A minibinder for a bacterial carbonic anhydrase

Our target is a bacterial carbonic anhydrase, or possibly one domain of it: MFDDLMDGNARYAESFDLADMPGQAARGVGIVCCMDSRLDPPAIFDLKVGDAKVLRTPGGRLTPDAHIGLIVGSHVLGIDRIVMLAHTKCAMASGDDTSVIEKVRQTDGTDLSGMRIGSTPDQMAGLRHDVATLRRDPLVAADVCGMVYDVTTGQVERVC

Our starting design is a minibinder of 83 residues: GYDFDLDNILDALMYVFLKVFVEEARENPGQLDALYYEFLDRFYSDAQRREGRFGRRAVRRSYRRFRRELRREYNRVRRERRQ

Modelled complex:
């Protein structure tokens, strides 16, 4: 049953004032990130509706669909800068990250760094690979950057 | 121009490929033939990898249309180069 979503939309529509919003990205930003529900990419970067194009992909990876969307977006939809946004504790990226290992160490001194339970380096390698793929693609007419969002602090760090 | 529906992603993709091909071919006239085959191969690969999303029929129609339009642009640039 979807009645709660229809109720939410009725409230949203009562104060709606974006009817004249153009389809172009007003800040020239395209963001690719994971589908994880903890991510709200416009809010993460203090952006308003209409400022950016957002694509959600499994693991925040450069899927064929996302790649084509960025090619088209950089020529037709006003994207002139692209953020590939990874995040900590991503289920699609094999689970664990260095923040969990560091937290356990800080809590009771236990060192889990020898465990191969999932790797932040593997996720970072994927992020760097995807950024490089976009940067060398002559069909992509935008600057490209890779960033990581920490779901526990809300902070973003630029990686590449 | 082209009669493309830019709200249709495959049409928008064709538009972008053709636009960039013409730009590159005019900037690099000695590479016209190489660019033609690179763009043809790249569009085919990209469209084929999306077959599961768009369906085989739609991908085939897009590729046939792209090939026709790319050949038209190739011929136009080639004639300009001879002048």
């Amino acid at each position: 049953m979807f009645d709660d979503l229809m109720d939410g939309n009725a409230r949203y529509a009562e104060s709606f004032d974006l009817a004249d919003m153009p389809g172009q990205a007003a800040r020239g930003v395209g963001i690719v990130c994971c589908m994880d529900s903890r991510l709200d990419p416009p809010a993460i970067f203090d952006l308003k509706v209409g400022d950016a194009k957002v694509l959600r992909t499994p693991g925040g990876r450069l899927t064929p669909d996302a790649h084509i969307g960025l090619i088209v977006g950089s020529h037709v939809l006003g994207i002139d800068r692209i953020v590939m946004l990874a995040h900590t504790k991503c289920a699609m990226a094999s689970g664990d990250d260095t923040s969990v290992i560091e937290k356990v160490r800080q809590t009771d001194g236990t060192d889990l760094s020898g465990m191969r339970i999932g790797s932040t380096p593997d996720q970072m390698a994927g992020l760097r690979h995807d950024v490089a793929t976009l940067r060398r693609d002559p069909l992509v007419a935008a600057d490209v950057c890779g960033m990581v969002y920490d779901v526990t602090t809300g902070q973003v760090e630029r990686v590449c | 121009g082209y009669d493309f529906d830019l709200d249709n992603i495959l049409d928008a993709l064709m538009y972008v490929f053709l636009k960039v091909f013409v730009e590159e071919a005019r900037e690099n006239p000695g590479q016209l033939d190489a660019l033609y085959y690179e763009f043809l191969d790249r569009f085919y690969s990209d469209a084929q990898r999306r077959e599961g999303r768009f369906g085989r029929r739609a991908v085939r129609r897009s590729y046939r249309r792209f090939r026709r339009e790319l050949r038209r642009e190739y011929n136009r640039v080639r004639r300009e180069r001879r002048q």

The site on the target has a helical stretch, running from P64 and the acidic D65 through hydrophobic I68, I71 and V72 to H75 and V76, and a loop carrying D137, P138 and L139. The binder's first helix lays mostly nonpolar side chains across this surface, while its second presents arginines. All structures and binding effects here are computed estimates, untested by experiment. Each round makes a mutation in the best binder so far, the working design, and is judged against it.

1. We begin with R50L, in the binder's second helix, where the arginine forms a salt bridge with target D65 and rests against I68. Here R50L raises predicted binding. The leucine has no steady contact with the target, so the contacts don't explain the gain, though the salt bridge appears dispensable. We carry R50L forward.

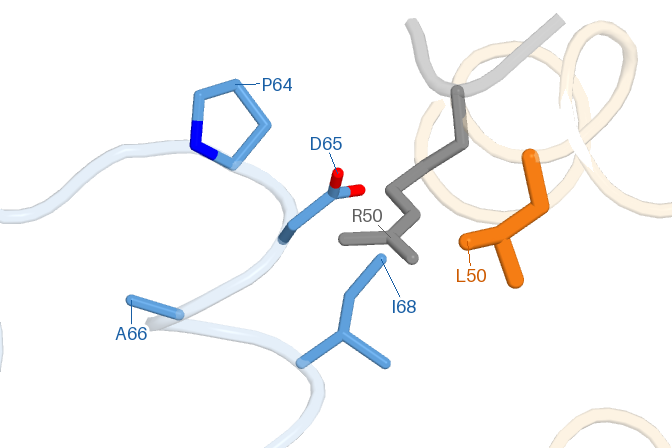
R50L beside target P64, D65, A66 and I68, with the old side chain gray, the new one orange and target residues blue. These views use one predicted model apiece and draw its polar contacts as dashes; the text goes by what most predictions agree on, which may be fewer bonds.

2. L50P replaces that leucine, which has no regular partner on the target. For binding, the mutation is predicted to be harmful. Proline does reach target I68, but it lacks a backbone amide hydrogen and probably disturbs the helix. We keep leucine.

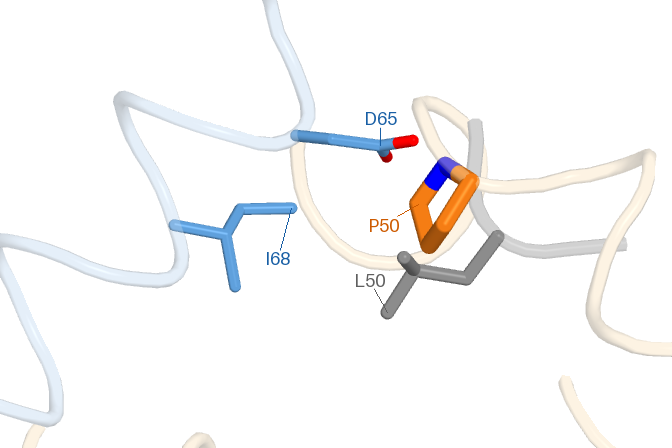
L50P with target D65 and I68.

3. R42P removes a second-helix arginine that pairs with target D137 and lies against L139. Following R42P, the binder is expected to bind far less tightly. No reliable bound structure emerges. Both the missing salt bridge and a proline-strained helix could contribute, and this round cannot separate them.

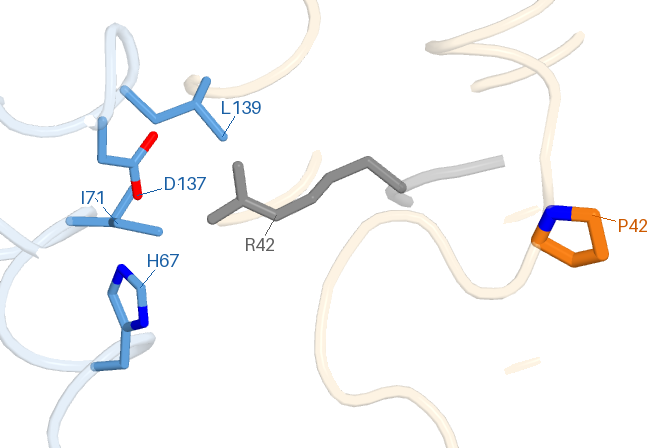
R42P laid onto the earlier design's pose, with target H67, I71, D137 and L139.

4. R53Y changes a second-helix arginine that pairs with target D65 in the starting design but has no lasting contact in the working design. The R53Y variant roughly keeps its predicted affinity. Tyrosine forms a hydrogen bond to D65, perhaps worth little more than the bonds to water it replaces. R53 stays.

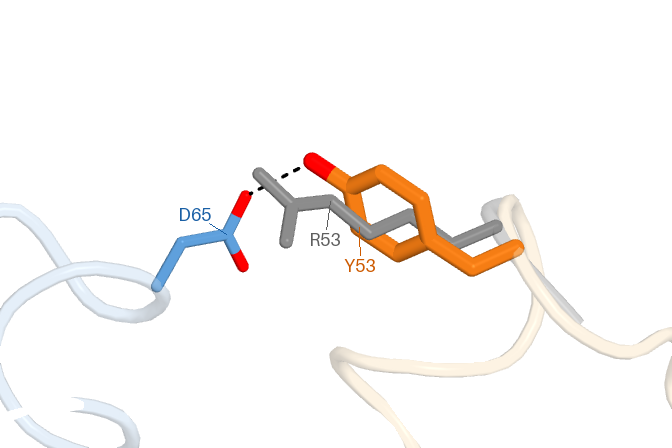
R53Y near target D65.

5. In the first helix, L13F changes a leucine that sits against target I68 and V72. Here L13F sharply lowers modelled binding. Phenylalanine retains those neighbors and adds I71, so touching more of the target is no guarantee of a better fit. The rigid ring may be too bulky for the helices to settle together.

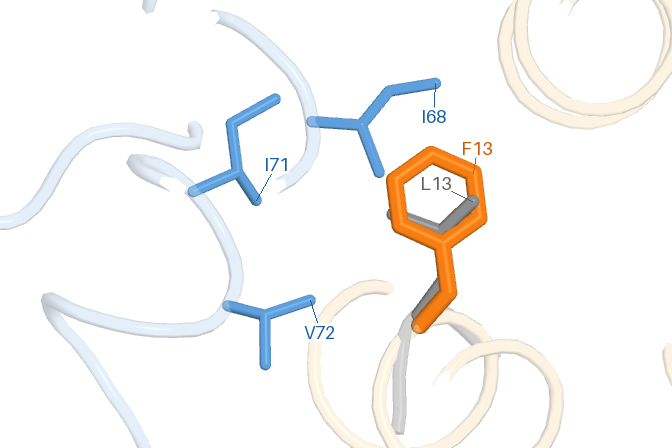
L13F with target I68, I71 and V72.

6. R42Y returns to the arginine that meets target D137 and L139. For predicted binding, it is very harmful, and the binder can no longer be placed with confidence. Tyrosine is much easier on a helix than proline, which points toward the loss of arginine itself as the problem.

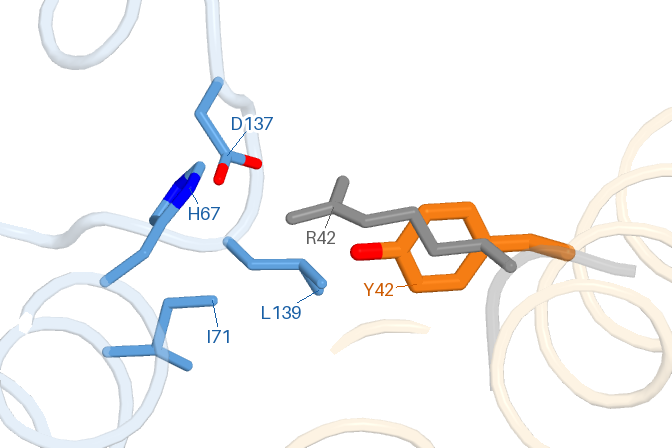
R42Y with target H67, I71, D137 and L139.

7. Q48R adds positive charge to the second helix, at a glutamine with no consistent target contact. Following Q48R, the binder is expected to bind about as tightly as the working design. The arginine finds no partner either, presumably because it lies away from the site. We keep Q48.

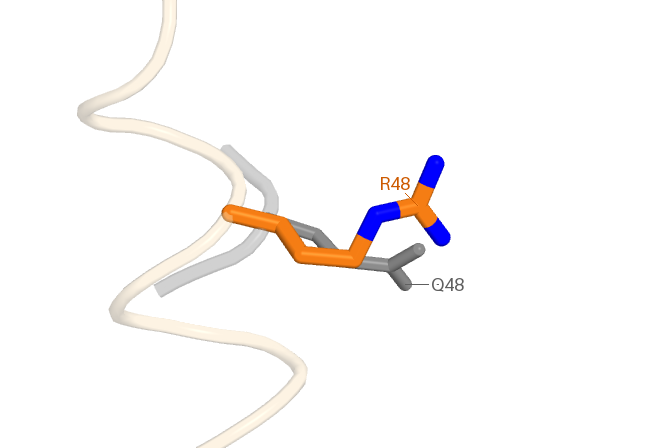
Q48R, with no target residue close enough to be drawn.

8. R53H puts histidine in place of the second-helix arginine that no longer engages the target. The R53H variant keeps about the same computed affinity. Histidine makes no stable contact, and together with the tyrosine result this suggests that the position contributes little. The working design is unchanged.

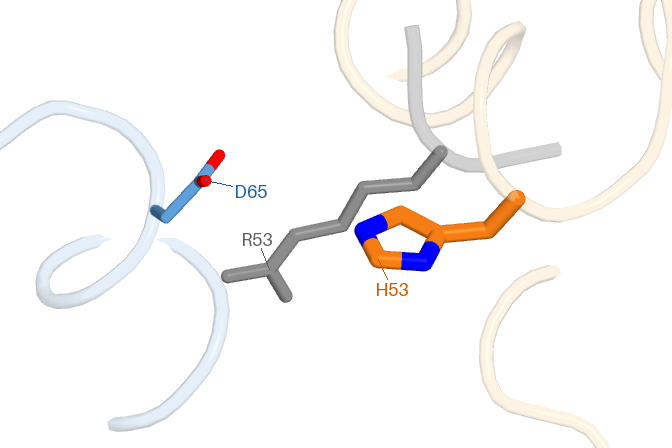
R53H near target D65.

9. I9L alters a first-helix isoleucine that only grazes target I68 and V72. Here I9L keeps predicted binding essentially steady. Leucine rests more fully on both residues, but exchanging similar hydrophobic side chains seems to matter little at this spot. I9 remains.

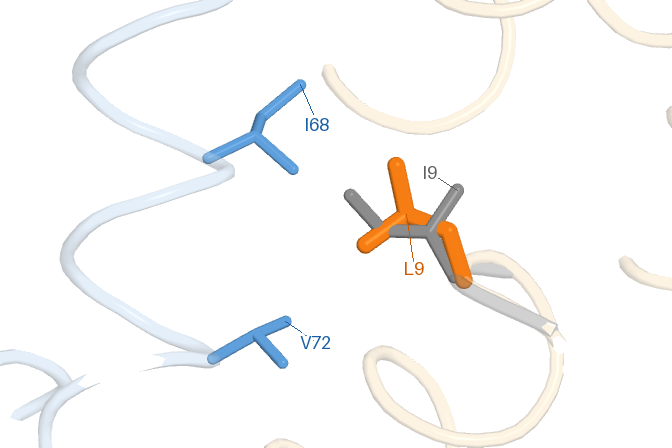
I9L with target I68 and V72.

10. K19H replaces a first-helix lysine that hydrogen-bonds to target H75. For binding to the target, K19H is computed to be harmful. The new histidine only brushes H75, and the hydrogen bond is gone. Lysine's length and flexibility probably provide a reach that the ring cannot match, and we keep it.

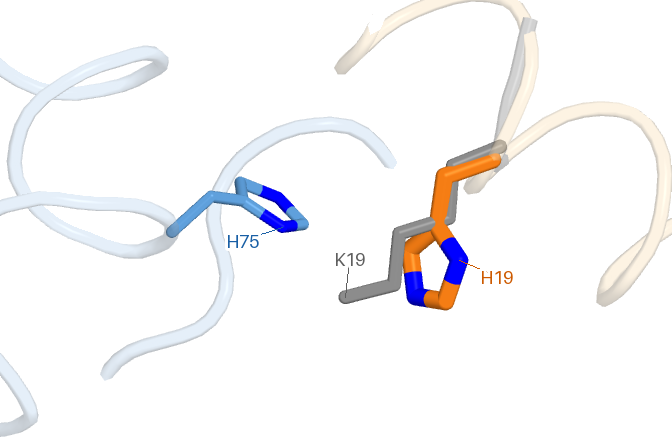
K19H beside target H75.

11. One helical turn along, E23R reverses the charge of a glutamate that has no steady partner on the target. Following E23R, the binder is predicted to bind more tightly. The arginine hydrogen-bonds to the backbone of target P138. A backbone carbonyl needs a donor, which arginine offers and glutamate does not, and that likely explains the gain. E23R joins R50L in the working design.

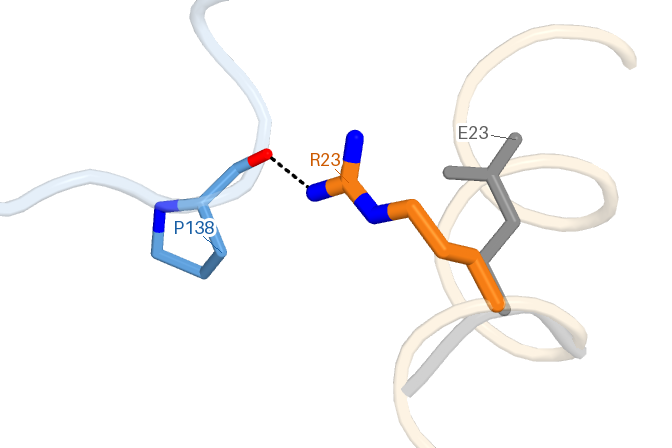
E23R beside target P138.

12. R49V shortens a second-helix side chain that leans on target P64 and I68. The R49V variant gains predicted affinity. Valine holds on to those contacts and also meets D65. A compact nonpolar group plausibly fits the proline and isoleucine surface better than a long, mobile, charged one. We carry R49V forward too.

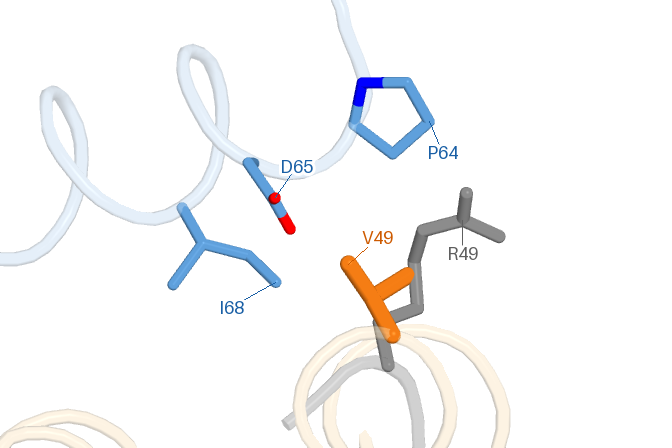
R49V with target P64, D65 and I68.

13. V20L enlarges a first-helix valine nestled against target P138 and L139. Here V20L greatly lowers predicted binding. Leucine touches target H75 and L139 but leaves P138, and the damage spreads: binder V16 loses target I71, and binder K19 and R23 lose their hydrogen bonds to H75 and P138. One extra carbon apparently pushes this stretch of helix out of position. V20 stays.

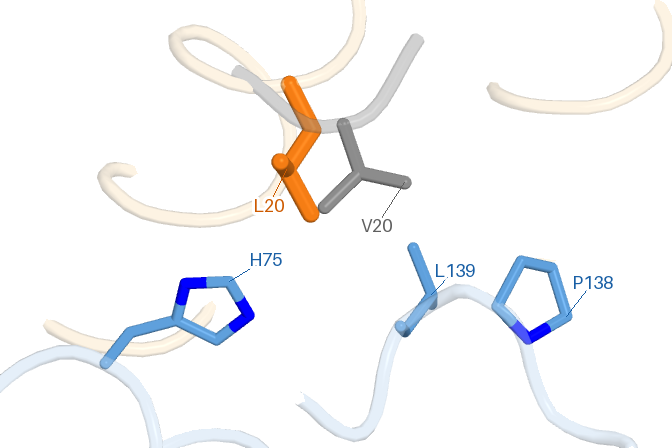
V20L with target H75, P138 and L139.

14. R42F puts phenylalanine in place of the arginine that bridges to target D137 and touches L139. For modelled binding, the mutation is severely harmful. Again there is no trustworthy bound arrangement. Proline, tyrosine and phenylalanine all lack positive charge, so losing the pairing with D137 is the simplest shared explanation.

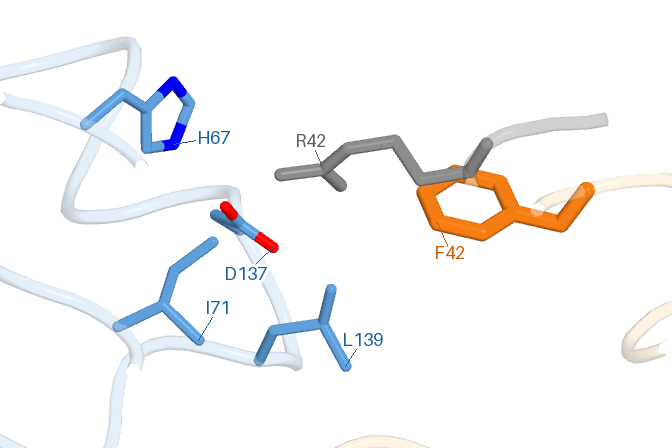
R42F with target H67, I71, D137 and L139.

15. V49Q exchanges the valine lying against target P64, D65 and I68 for glutamine. Following V49Q, the binder is expected to bind less tightly. Glutamine touches just P64 and I68, as arginine does at this position. Both are longer and more polar than valine, which supports a preference for something compact and nonpolar. We retain V49.

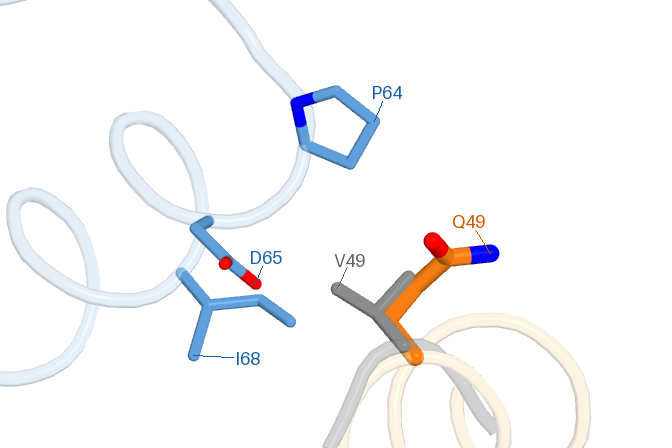
V49Q with target P64, D65 and I68.

16. L50W replaces a leucine that, in the current working design, now rests on target I68. The L50W variant loses predicted affinity. Tryptophan also contacts I68, but binder I9 no longer does. The large ring may crowd the place where both binder helices meet that residue. We keep L50.

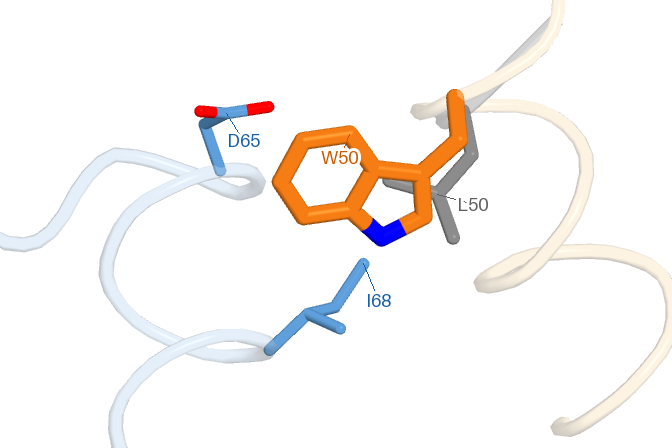
L50W with target D65 and I68.

17. I9W puts tryptophan in the first helix, where isoleucine touches target I68. Here I9W leaves computed binding about level. The ring lies on target G69 and V72, while binder L13 loses its contact with I68. Gains and losses may cancel, and the mutation is not carried forward.

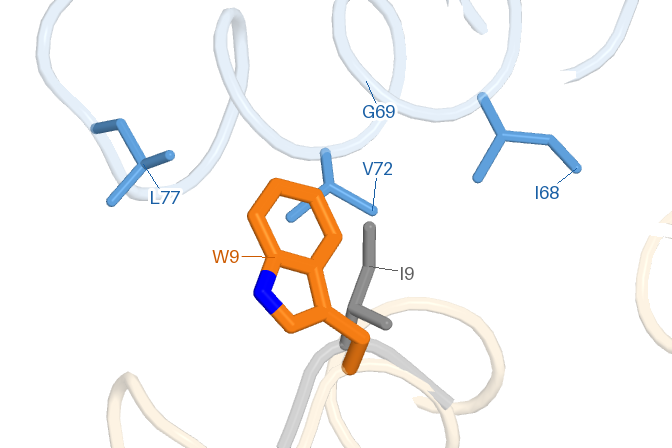
I9W with target I68, G69, V72 and L77.

18. D46N neutralizes a second-helix aspartate that sits against target I68. For binding, D46N is predicted to be of little consequence. Asparagine has nearly the same shape and makes the same contact, suggesting that the charge matters little here. D46 stays.

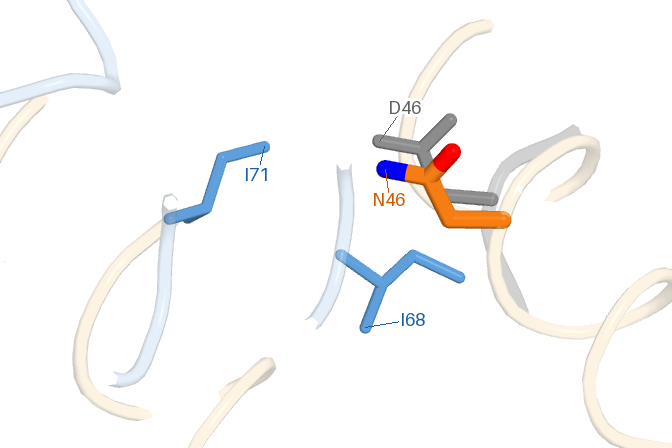
D46N with target I68 and I71.

The best design overall carries E23R, R49V and R50L, and is predicted, with a confidently modelled interface, to bind far better than the start: GYDFDLDNILDALMYVFLKVFVREARENPGQLDALYYEFLDRFYSDAQVLEGRFGRRAVRRSYRRFRRELRREYNRVRRERRQ

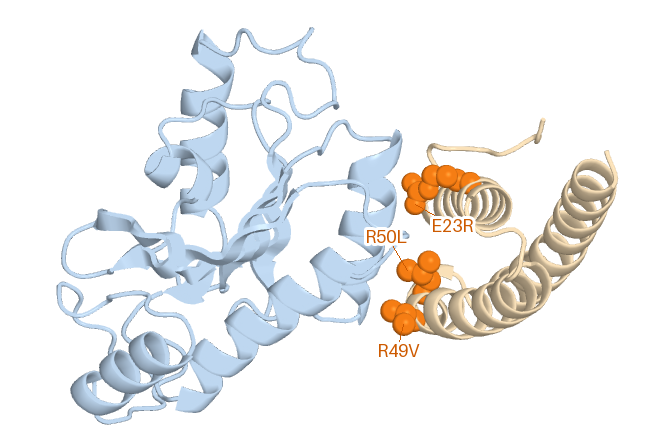
The whole final complex, with the target pale blue, the binder pale orange and the side chains of E23R, R49V and R50L as orange spheres.

So what does this target want from a binder? The predictions favor a closely fitted hydrophobic face. Binder I9, A12, L13, Y15 and V16 cover the target's helical stretch from I68 to V76, while binder F17 and V20 meet the loop at L139. Of these, A12, Y15, V16 and F17 are never varied, so their preferences remain open. Size seems to matter: leucine is strongly favored over phenylalanine at 13, and valine over leucine at 20. On the second helix, the predictions favor modest nonpolar side chains, V49 and L50, over arginines, even with the target's acidic D65 nearby.

Around that face, they favor long, positively charged side chains with specific partners: binder R42 above all, with target D137, then K19 with target H75 and R23 with the backbone of target P138. Binder positions 9, 46, 48 and 53 tolerate the mutations tried. The predictions argue against giving up the arginine at 42, shortening the donor at 19, adding bulk at 13, 20 or 50, placing a long polar residue at 49, and putting proline into the second helix.